The target is a beta-lactamase-inhibitor-like PepSY-like domain-containing protein from Hymenobacter.

Target sequence: MHKALLILLLAVGGPGSALAQTYYAQNADPARKVKIPPYVVKKFSQAFPGAPVDSCYVFGNADKGEESYSFFTHRVNRVLEANFNERGELTESATEVAVETLPEALQAALAPQRLGAARLGRVTKTVYHQEANRVEYRVECLSDEAGKSTTHLQYFAEDGQPISAEGRE

Starting minibinder: MSKRERRKRRKKDRFIREKIEDVLVDKLSIADEIAAKVGDPEVRERIYRIFREIIKEKVKEVLEKYKDD

Structure prediction before any mutation:
Amino acid sequence: MHKALLILLLAVGGPGSALAQTYYAQNADPARKVKIPPYVVKKFSQAFPGAPVDSCYVFGNADKGEESYSFFTHRVNRVLEANFNERGELTESATEVAVETLPEALQAALAPQRLGAARLGRVTKTVYHQEANRVEYRVECLSDEAGKSTTHLQYFAEDGQPISAEGRE
Amino acid sequence: MSKRERRKRRKKDRFIREKIEDVLVDKLSIADEIAAKVGDPEVRERIYRIFREIIKEKVKEVLEKYKDD
Repeated sequence: MHKALLILLLAVGGPGSALAQTYYAQNADPARKVKIPPYVVKKFSQAFPGAPVDSCYVFGNADKGEESYSFFTHRVNRVLEANFNERGELTESATEVAVETLPEALQAALAPQRLGAARLGRVTKTVYHQEANRVEYRVECLSDEAGKSTTHLQYFAEDGQPISAEGRE
Repeated sequence: MSKRERRKRRKKDRFIREKIEDVLVDKLSIADEIAAKVGDPEVRERIYRIFREIIKEKVKEVLEKYKDD
């Protein structure tokens, strides 16, 4: 939302090109920055027009061409994150979605009677663009036990079938 | 790096990215609740600036916690 001004200042830097902007991704080691290739920045801007960039991170090894780039944005068109491989291809995107917009089968799976004592929190839709646009929903389930508020993550396919949460909690 | 090692690395990277997404959703939801009670756009902007700094600190914690995994 308000990060658009910062991005515009970074974007309005070069005479003769509106797309000649330089972004630096944070490595998983915060002391190291990696320049994001301009062709990746262009792909992000084309895929998510007007989305402000809050931060960028590189994963993998950019020196060996084995990297991916994550652009984290907020709330413009509800996009949270978009990941691009070393060739500038969009691989994954995450969006916060309202429960009312979910497929009917998933809404039925999340009905209050199916949650027991837990209540529904936030829902995130992830699209795996290179896996035939396969969709996963990550659902926050909130419970109070012994005076302690606990958040549990559950994962669902687009058809409402549960997916294993192994390695995700 | 073998194909299996790359798959393991991508799975770990996705886990870290999901943790960062969780920070964003959590903190922006709080900021939205506070901002909804405020009519002045300038005050709303200050609220979001504060939460962006909080997000930045929390993301640093996530990256530090999992950087060797």

All structures and binding outcomes here come from computed predictions, and none is measured.

The first design carries K60N and L63F in binder helix 2, and the predicted verdict is an improved binder. Lys60 has no steady partner, whereas Asn60 hydrogen-bonds to target Gln26. Leu63 rests only on target Tyr57, while the larger Phe63 also reaches Asn27, Ala28 and Phe59, a partly aromatic patch that plausibly suits a ring. Binder Glu21 loses its salt bridge to target Arg138. Neither mutation can take sole credit, and both enter the working design.

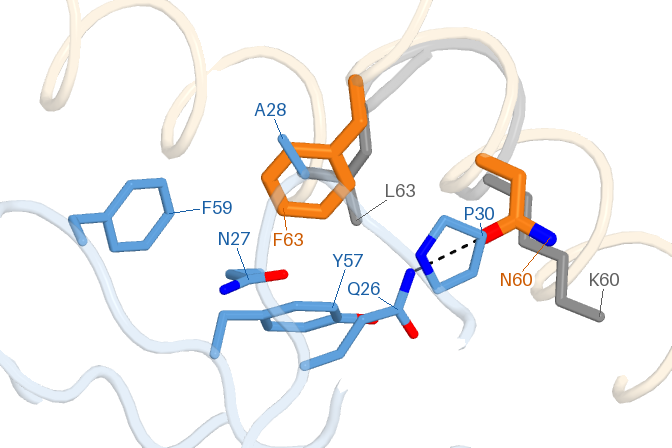
K60N and L63F, with old side chains gray and new ones orange, beside target Gln26, Asn27, Ala28, Tyr57 and Phe59 in blue. Dashes in these pictures mark polar contacts in a single prediction; only those that persist from model to model count as bonds in the text.

Together, K11Q and F63S reduce predicted affinity. Binder position 11, in helix 1, makes no lasting contact as either residue. Ser63 gives up the phenylalanine's packing and only grazes target Gln26. That loss is the likelier cause, though the pair does not isolate it. Both mutations are dropped.

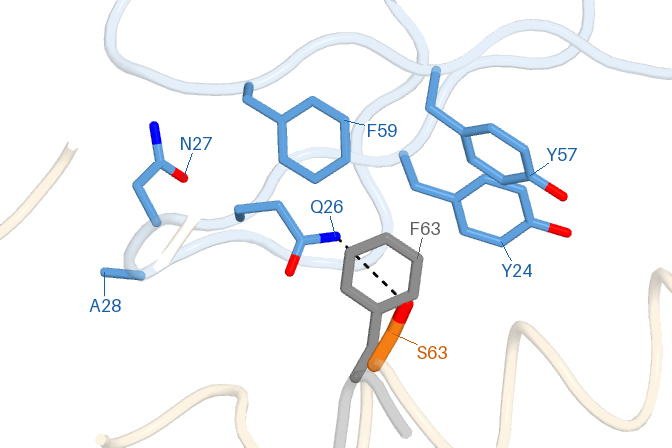
F63S beside target Gln26, Asn27, Ala28, Tyr57 and Phe59.

With E21L in helix 1, the modelled grip is tighter than before. Glu21 lies against target Phe72 and Glu81, putting two negative charges close together. Leu21 keeps Phe72 and adds target Val79 and Ala94. Relief from repulsion and a better match to this nonpolar surface probably both help. E21L joins the working design.

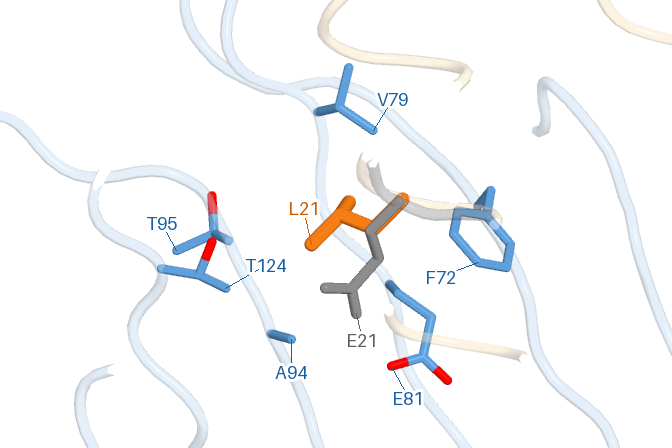
E21L among target Phe72, Val79, Glu81 and Ala94.

R17K, also in helix 1, is expected to come out level with the working design. Arg17 lies against target Phe59 and Asn83 and forms salt bridges with Glu81 and Glu92. Lys17 keeps the Glu92 bridge and hydrogen-bonds to Asn83, while binder Arg14 picks up Glu81, which may compensate. Arg17 stays.

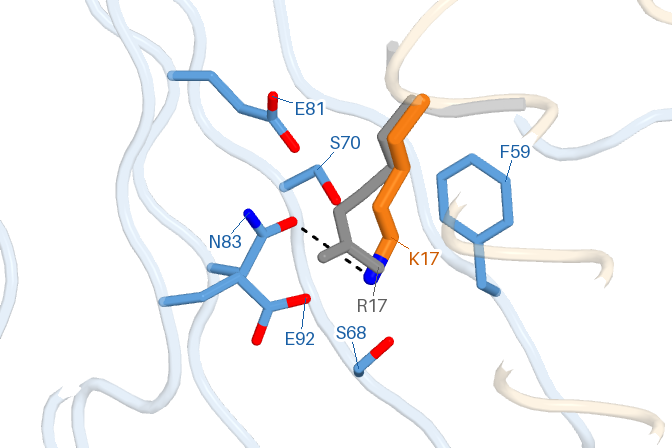
R17K with target Phe59, Glu81, Asn83 and Glu92.

For V25T in helix 1, the predicted outcome is a gain of affinity. Val25 touches target Val79 and Arg122, whereas Thr25 sits against Glu96 and Arg122, charged neighbours that may suit its hydroxyl. The benefit could also be indirect, since binder Asp22 and Asp26 gain salt bridges to Arg122 and binder Leu28 meets target His74. V25T is carried forward.

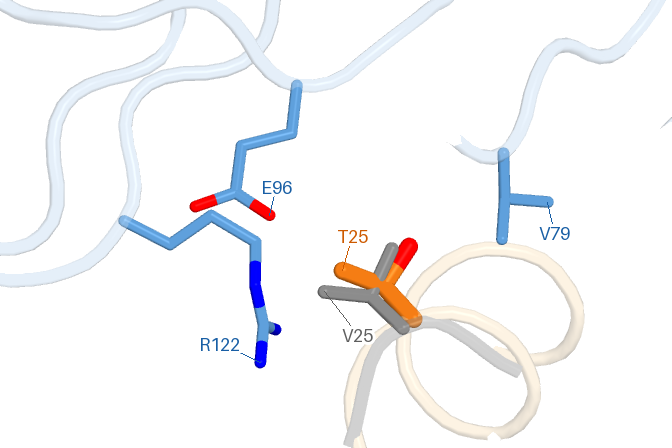
V25T near target Val79, Glu96 and Arg122.

The computed verdict on D13N, in helix 1, is an impaired binder. Aspartate and asparagine both lie on target Phe59, so the local contact does not explain it. The binder shifts, however: its Leu28 leaves target His74, and its Asp32 loses both a hydrogen bond to His74 and contact with target Val76. The charge of Asp13 may help set the binder's position, and it is retained.

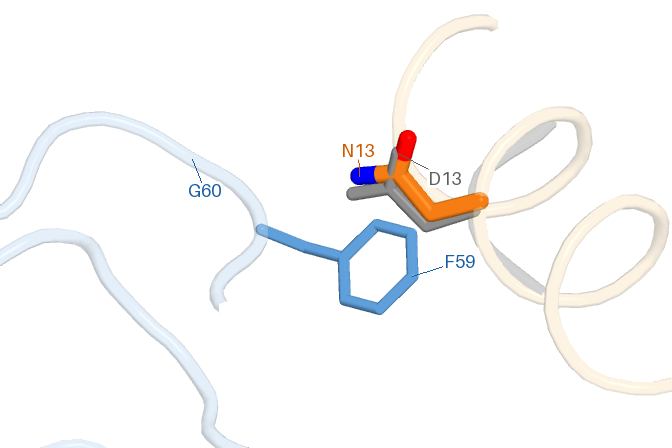
D13N next to target Phe59 and Gly60.

The helix 1 pair L24F and L28M is neutral for predicted affinity. Both leucines touch target Val79, with Leu24 also on Phe72 and Leu28 on His74. Phe24 spreads across target Asp54, Phe72, Thr73 and His74, and Met28 meets Asp54 and His74. Both leave Val79, as does binder Leu21, so gains and losses may cancel. Neither mutation is kept.

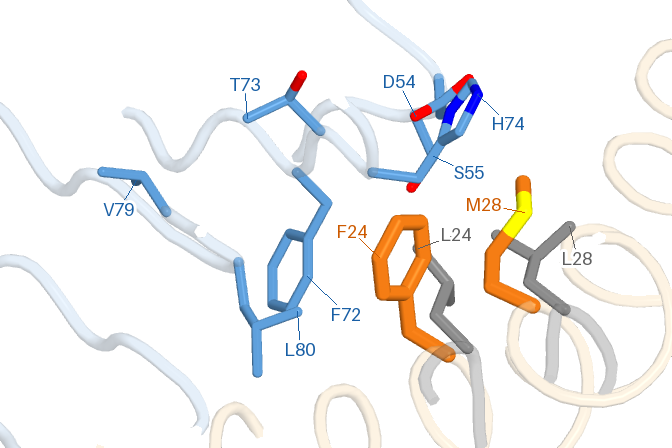
L24F and L28M with target Asp54, Phe72, Thr73, His74 and Val79.

With L24K and R52G, the modelled grip is no tighter or looser than before. Lys24 keeps the leucine's contacts with target Phe72 and Val79, presumably through its hydrocarbon stem, and adds Tyr57 and a hydrogen bond to Ser55. In helix 2, Gly52 gives up the arginine's salt bridge to target Asp54. The effects may offset each other or may both be small. The working design is unchanged.

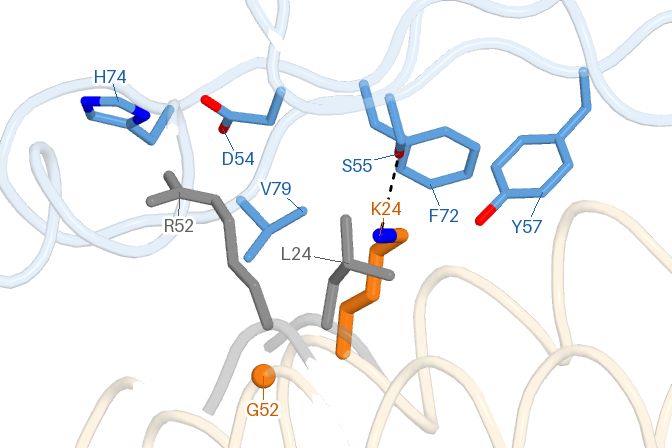
L24K and R52G with target Asp54, Ser55, Tyr57, Phe72 and Val79.

L24M is predicted to finish level with the working design. Methionine covers target Phe72 and Val79 as leucine does, suggesting that either nonpolar chain serves here. Leu24 stays.

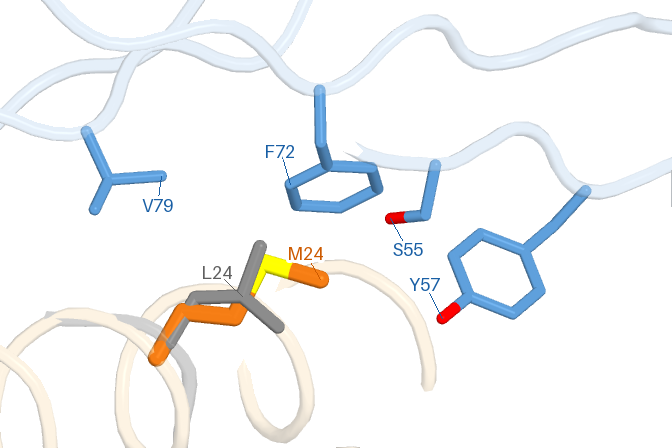
L24M beside target Phe72 and Val79.

For I16V in helix 1, the prediction is no change in affinity. Valine is one carbon smaller but still reaches target Phe59, so that carbon appears dispensable. The mutation is not carried forward.

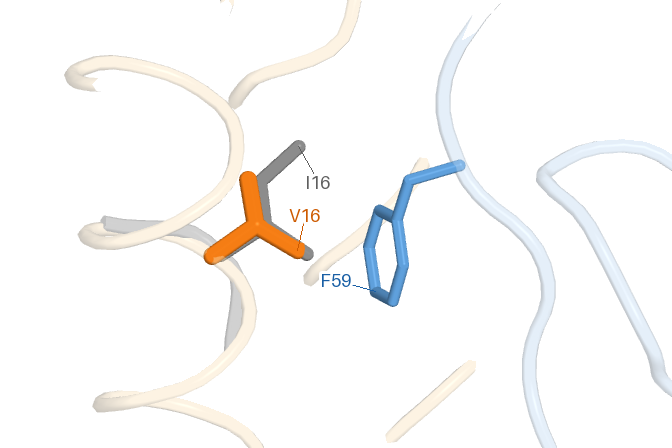
I16V next to target Phe59.

The predicted verdict on F63H is an equivalent binder. His63 keeps target Ala28 but loses Asn27, Tyr57 and Phe59, so the phenylalanine's wider contacts seem not to be essential. Set beside the serine design, this suggests that a ring or some bulk is enough, although the contacts alone do not explain the tie. Phe63 remains.

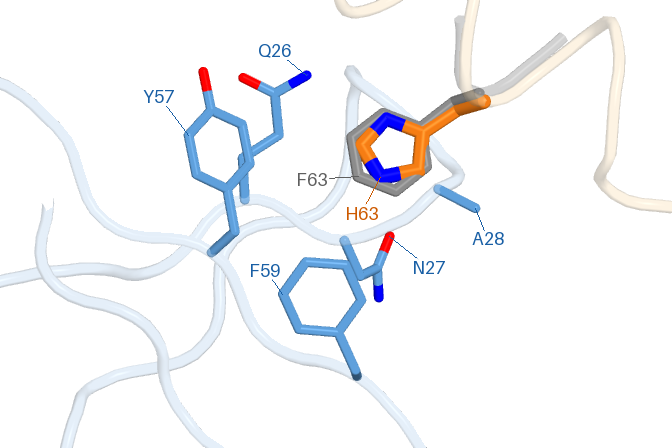
F63H near target Asn27, Ala28, Tyr57 and Phe59.

Combining L24K with T25P sharply reduces predicted affinity. Beforehand, Leu24 rests on target Phe72 and Val79, and Thr25 on Glu96 and Arg122. The variant cannot be placed reliably on the target, so its contacts are unknown. Proline lacks the backbone hydrogen-bond donor a helix needs, and Lys24 is tolerated alongside R52G, so T25P is the likelier cause, though it is not tried alone. Both are discarded.

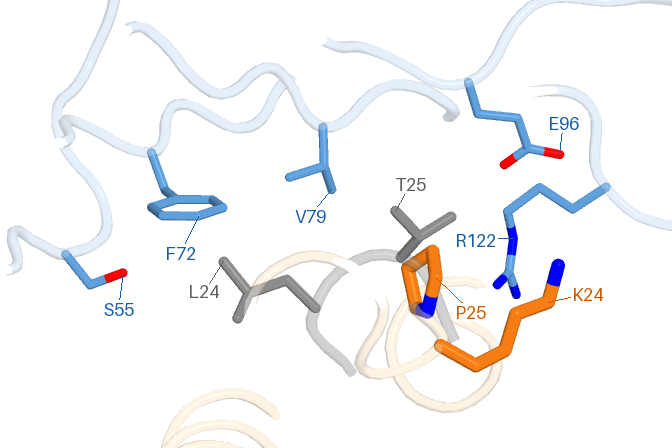
L24K and T25P laid onto the earlier design's pose, with target Phe72, Val79, Glu96 and Arg122.

P41G leaves the modelled grip as it was. This helix 2 position has no steady contact with the target as proline or glycine, which probably explains the indifference. The working design keeps Pro41.

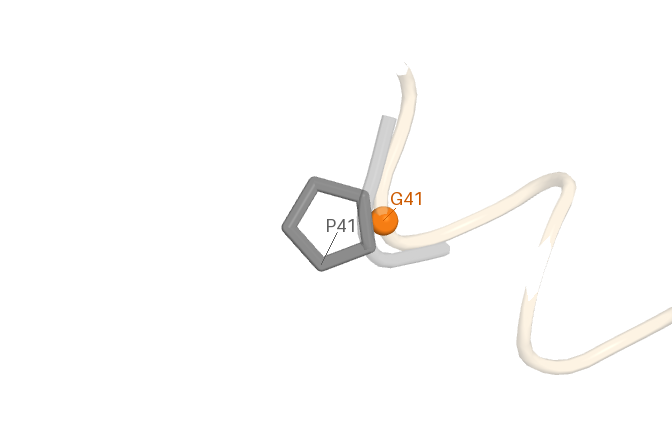
P41G, with no target residue close enough to be drawn.

A design with T25W and L28Y is expected to come out ahead of the working design. Trp25 keeps the threonine's contacts with target Glu96 and Arg122 and adds Val79. Tyr28 retains the leucine's hold on target His74 and Val79, and also leans on and hydrogen-bonds to Asp54, which loses its salt bridge to binder Arg52. Large rings with polar groups plausibly suit this mixed surface, but their separate contributions are unknown. Both mutations are adopted.

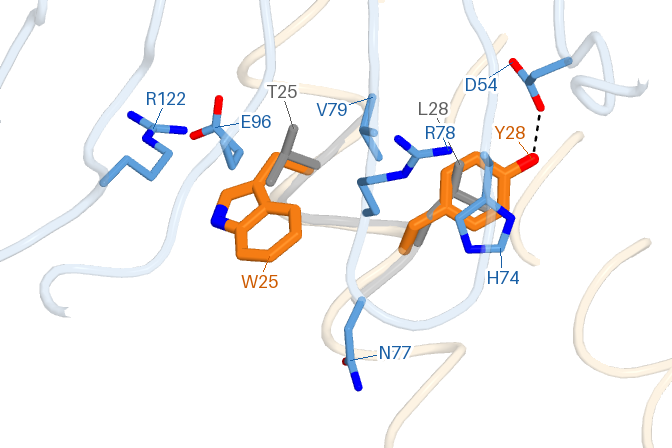
T25W and L28Y among target Asp54, His74, Val79, Glu96 and Arg122.

For D26S in helix 1, the predicted outcome is unchanged affinity. Asp26 forms a salt bridge with target Arg122, which Ser26 only brushes. Binder Asp22 also pairs with that arginine, perhaps making the lost bridge redundant. Asp26 stays.

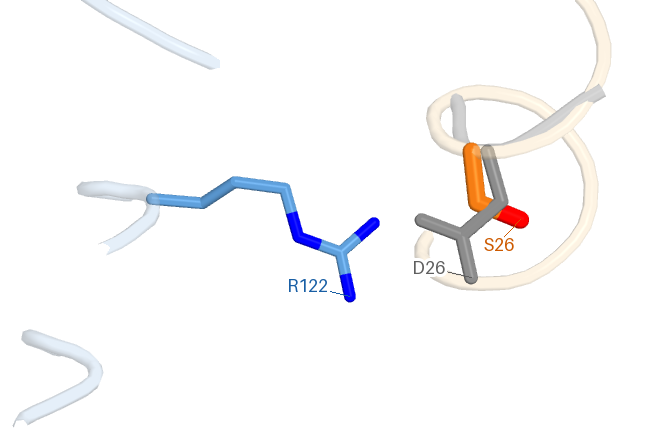
D26S beside target Arg122.

The computed verdict on D13F is a greatly impaired binder. Phe13 touches target Phe59 just as Asp13 does, while binder Asp22 loses its packing against target Arg122 and binder Asn60 leaves target Pro30. These changes do not readily explain so large a drop. As with D13N, a negative charge is removed, and here added bulk may compound the loss. The mutation is rejected.

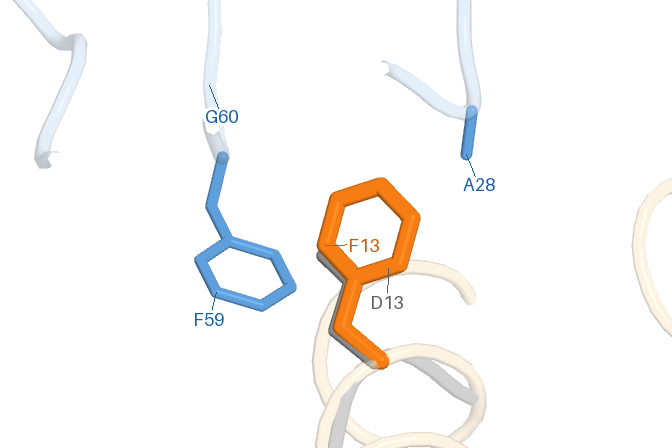
D13F, with the old binder laid onto the new pose, near target Ala28, Phe59 and Gly60.

The best design overall carries E21L, V25W, L28Y, K60N and L63F relative to the start. It is predicted to bind far better than the starting minibinder, and its interface is modelled with confidence.

Final sequence: MSKRERRKRRKKDRFIREKILDVLWDKYSIADEIAAKVGDPEVRERIYRIFREIIKEKVNEVFEKYKDD

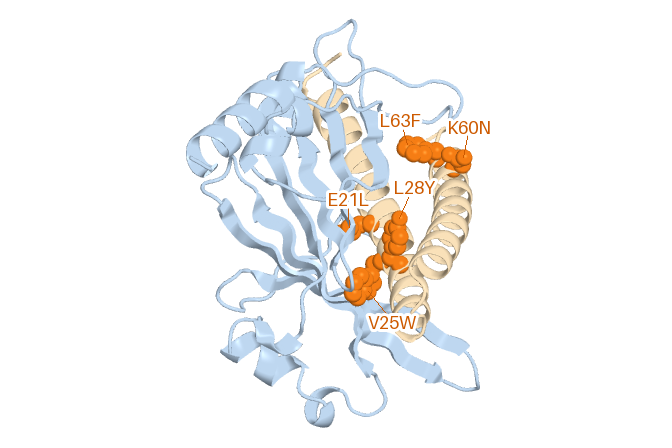
The whole final complex, with the target pale blue, the binder pale orange and side chains that differ from the start as orange spheres.

The predictions favor a binder whose helix 1 lays nonpolar side chains across target Tyr57, Phe59, Phe72 and Val79, using Ile16, Ile20, Leu21 and Leu24. The clearest preference is for leucine over glutamate at binder position 21, where an acid would sit near target Glu81. Position 16 also accepts valine, and position 24 methionine. Threonine is favored over valine at position 25, and Trp25 paired with Tyr28 is favored further, covering Val79 while reaching the target's charged Asp54, Glu96 and Arg122. On helix 2, the favored combination is Asn60, hydrogen-bonded to target Gln26, with phenylalanine or histidine at position 63.

Around this core, the favored design matches charges: binder Arg14 and Arg17 face the acidic patch of target Glu81 and Glu92, and binder Glu18, Asp22 and Asp26 face the basic patch of target Arg122 and Arg138. Lysine serves about as well at position 17, as does serine at 26. The predictions favor keeping binder Asp13, even though its contacts do not reveal why. On the less certain evidence of paired mutations, they also favor avoiding serine at position 63 and proline at position 25.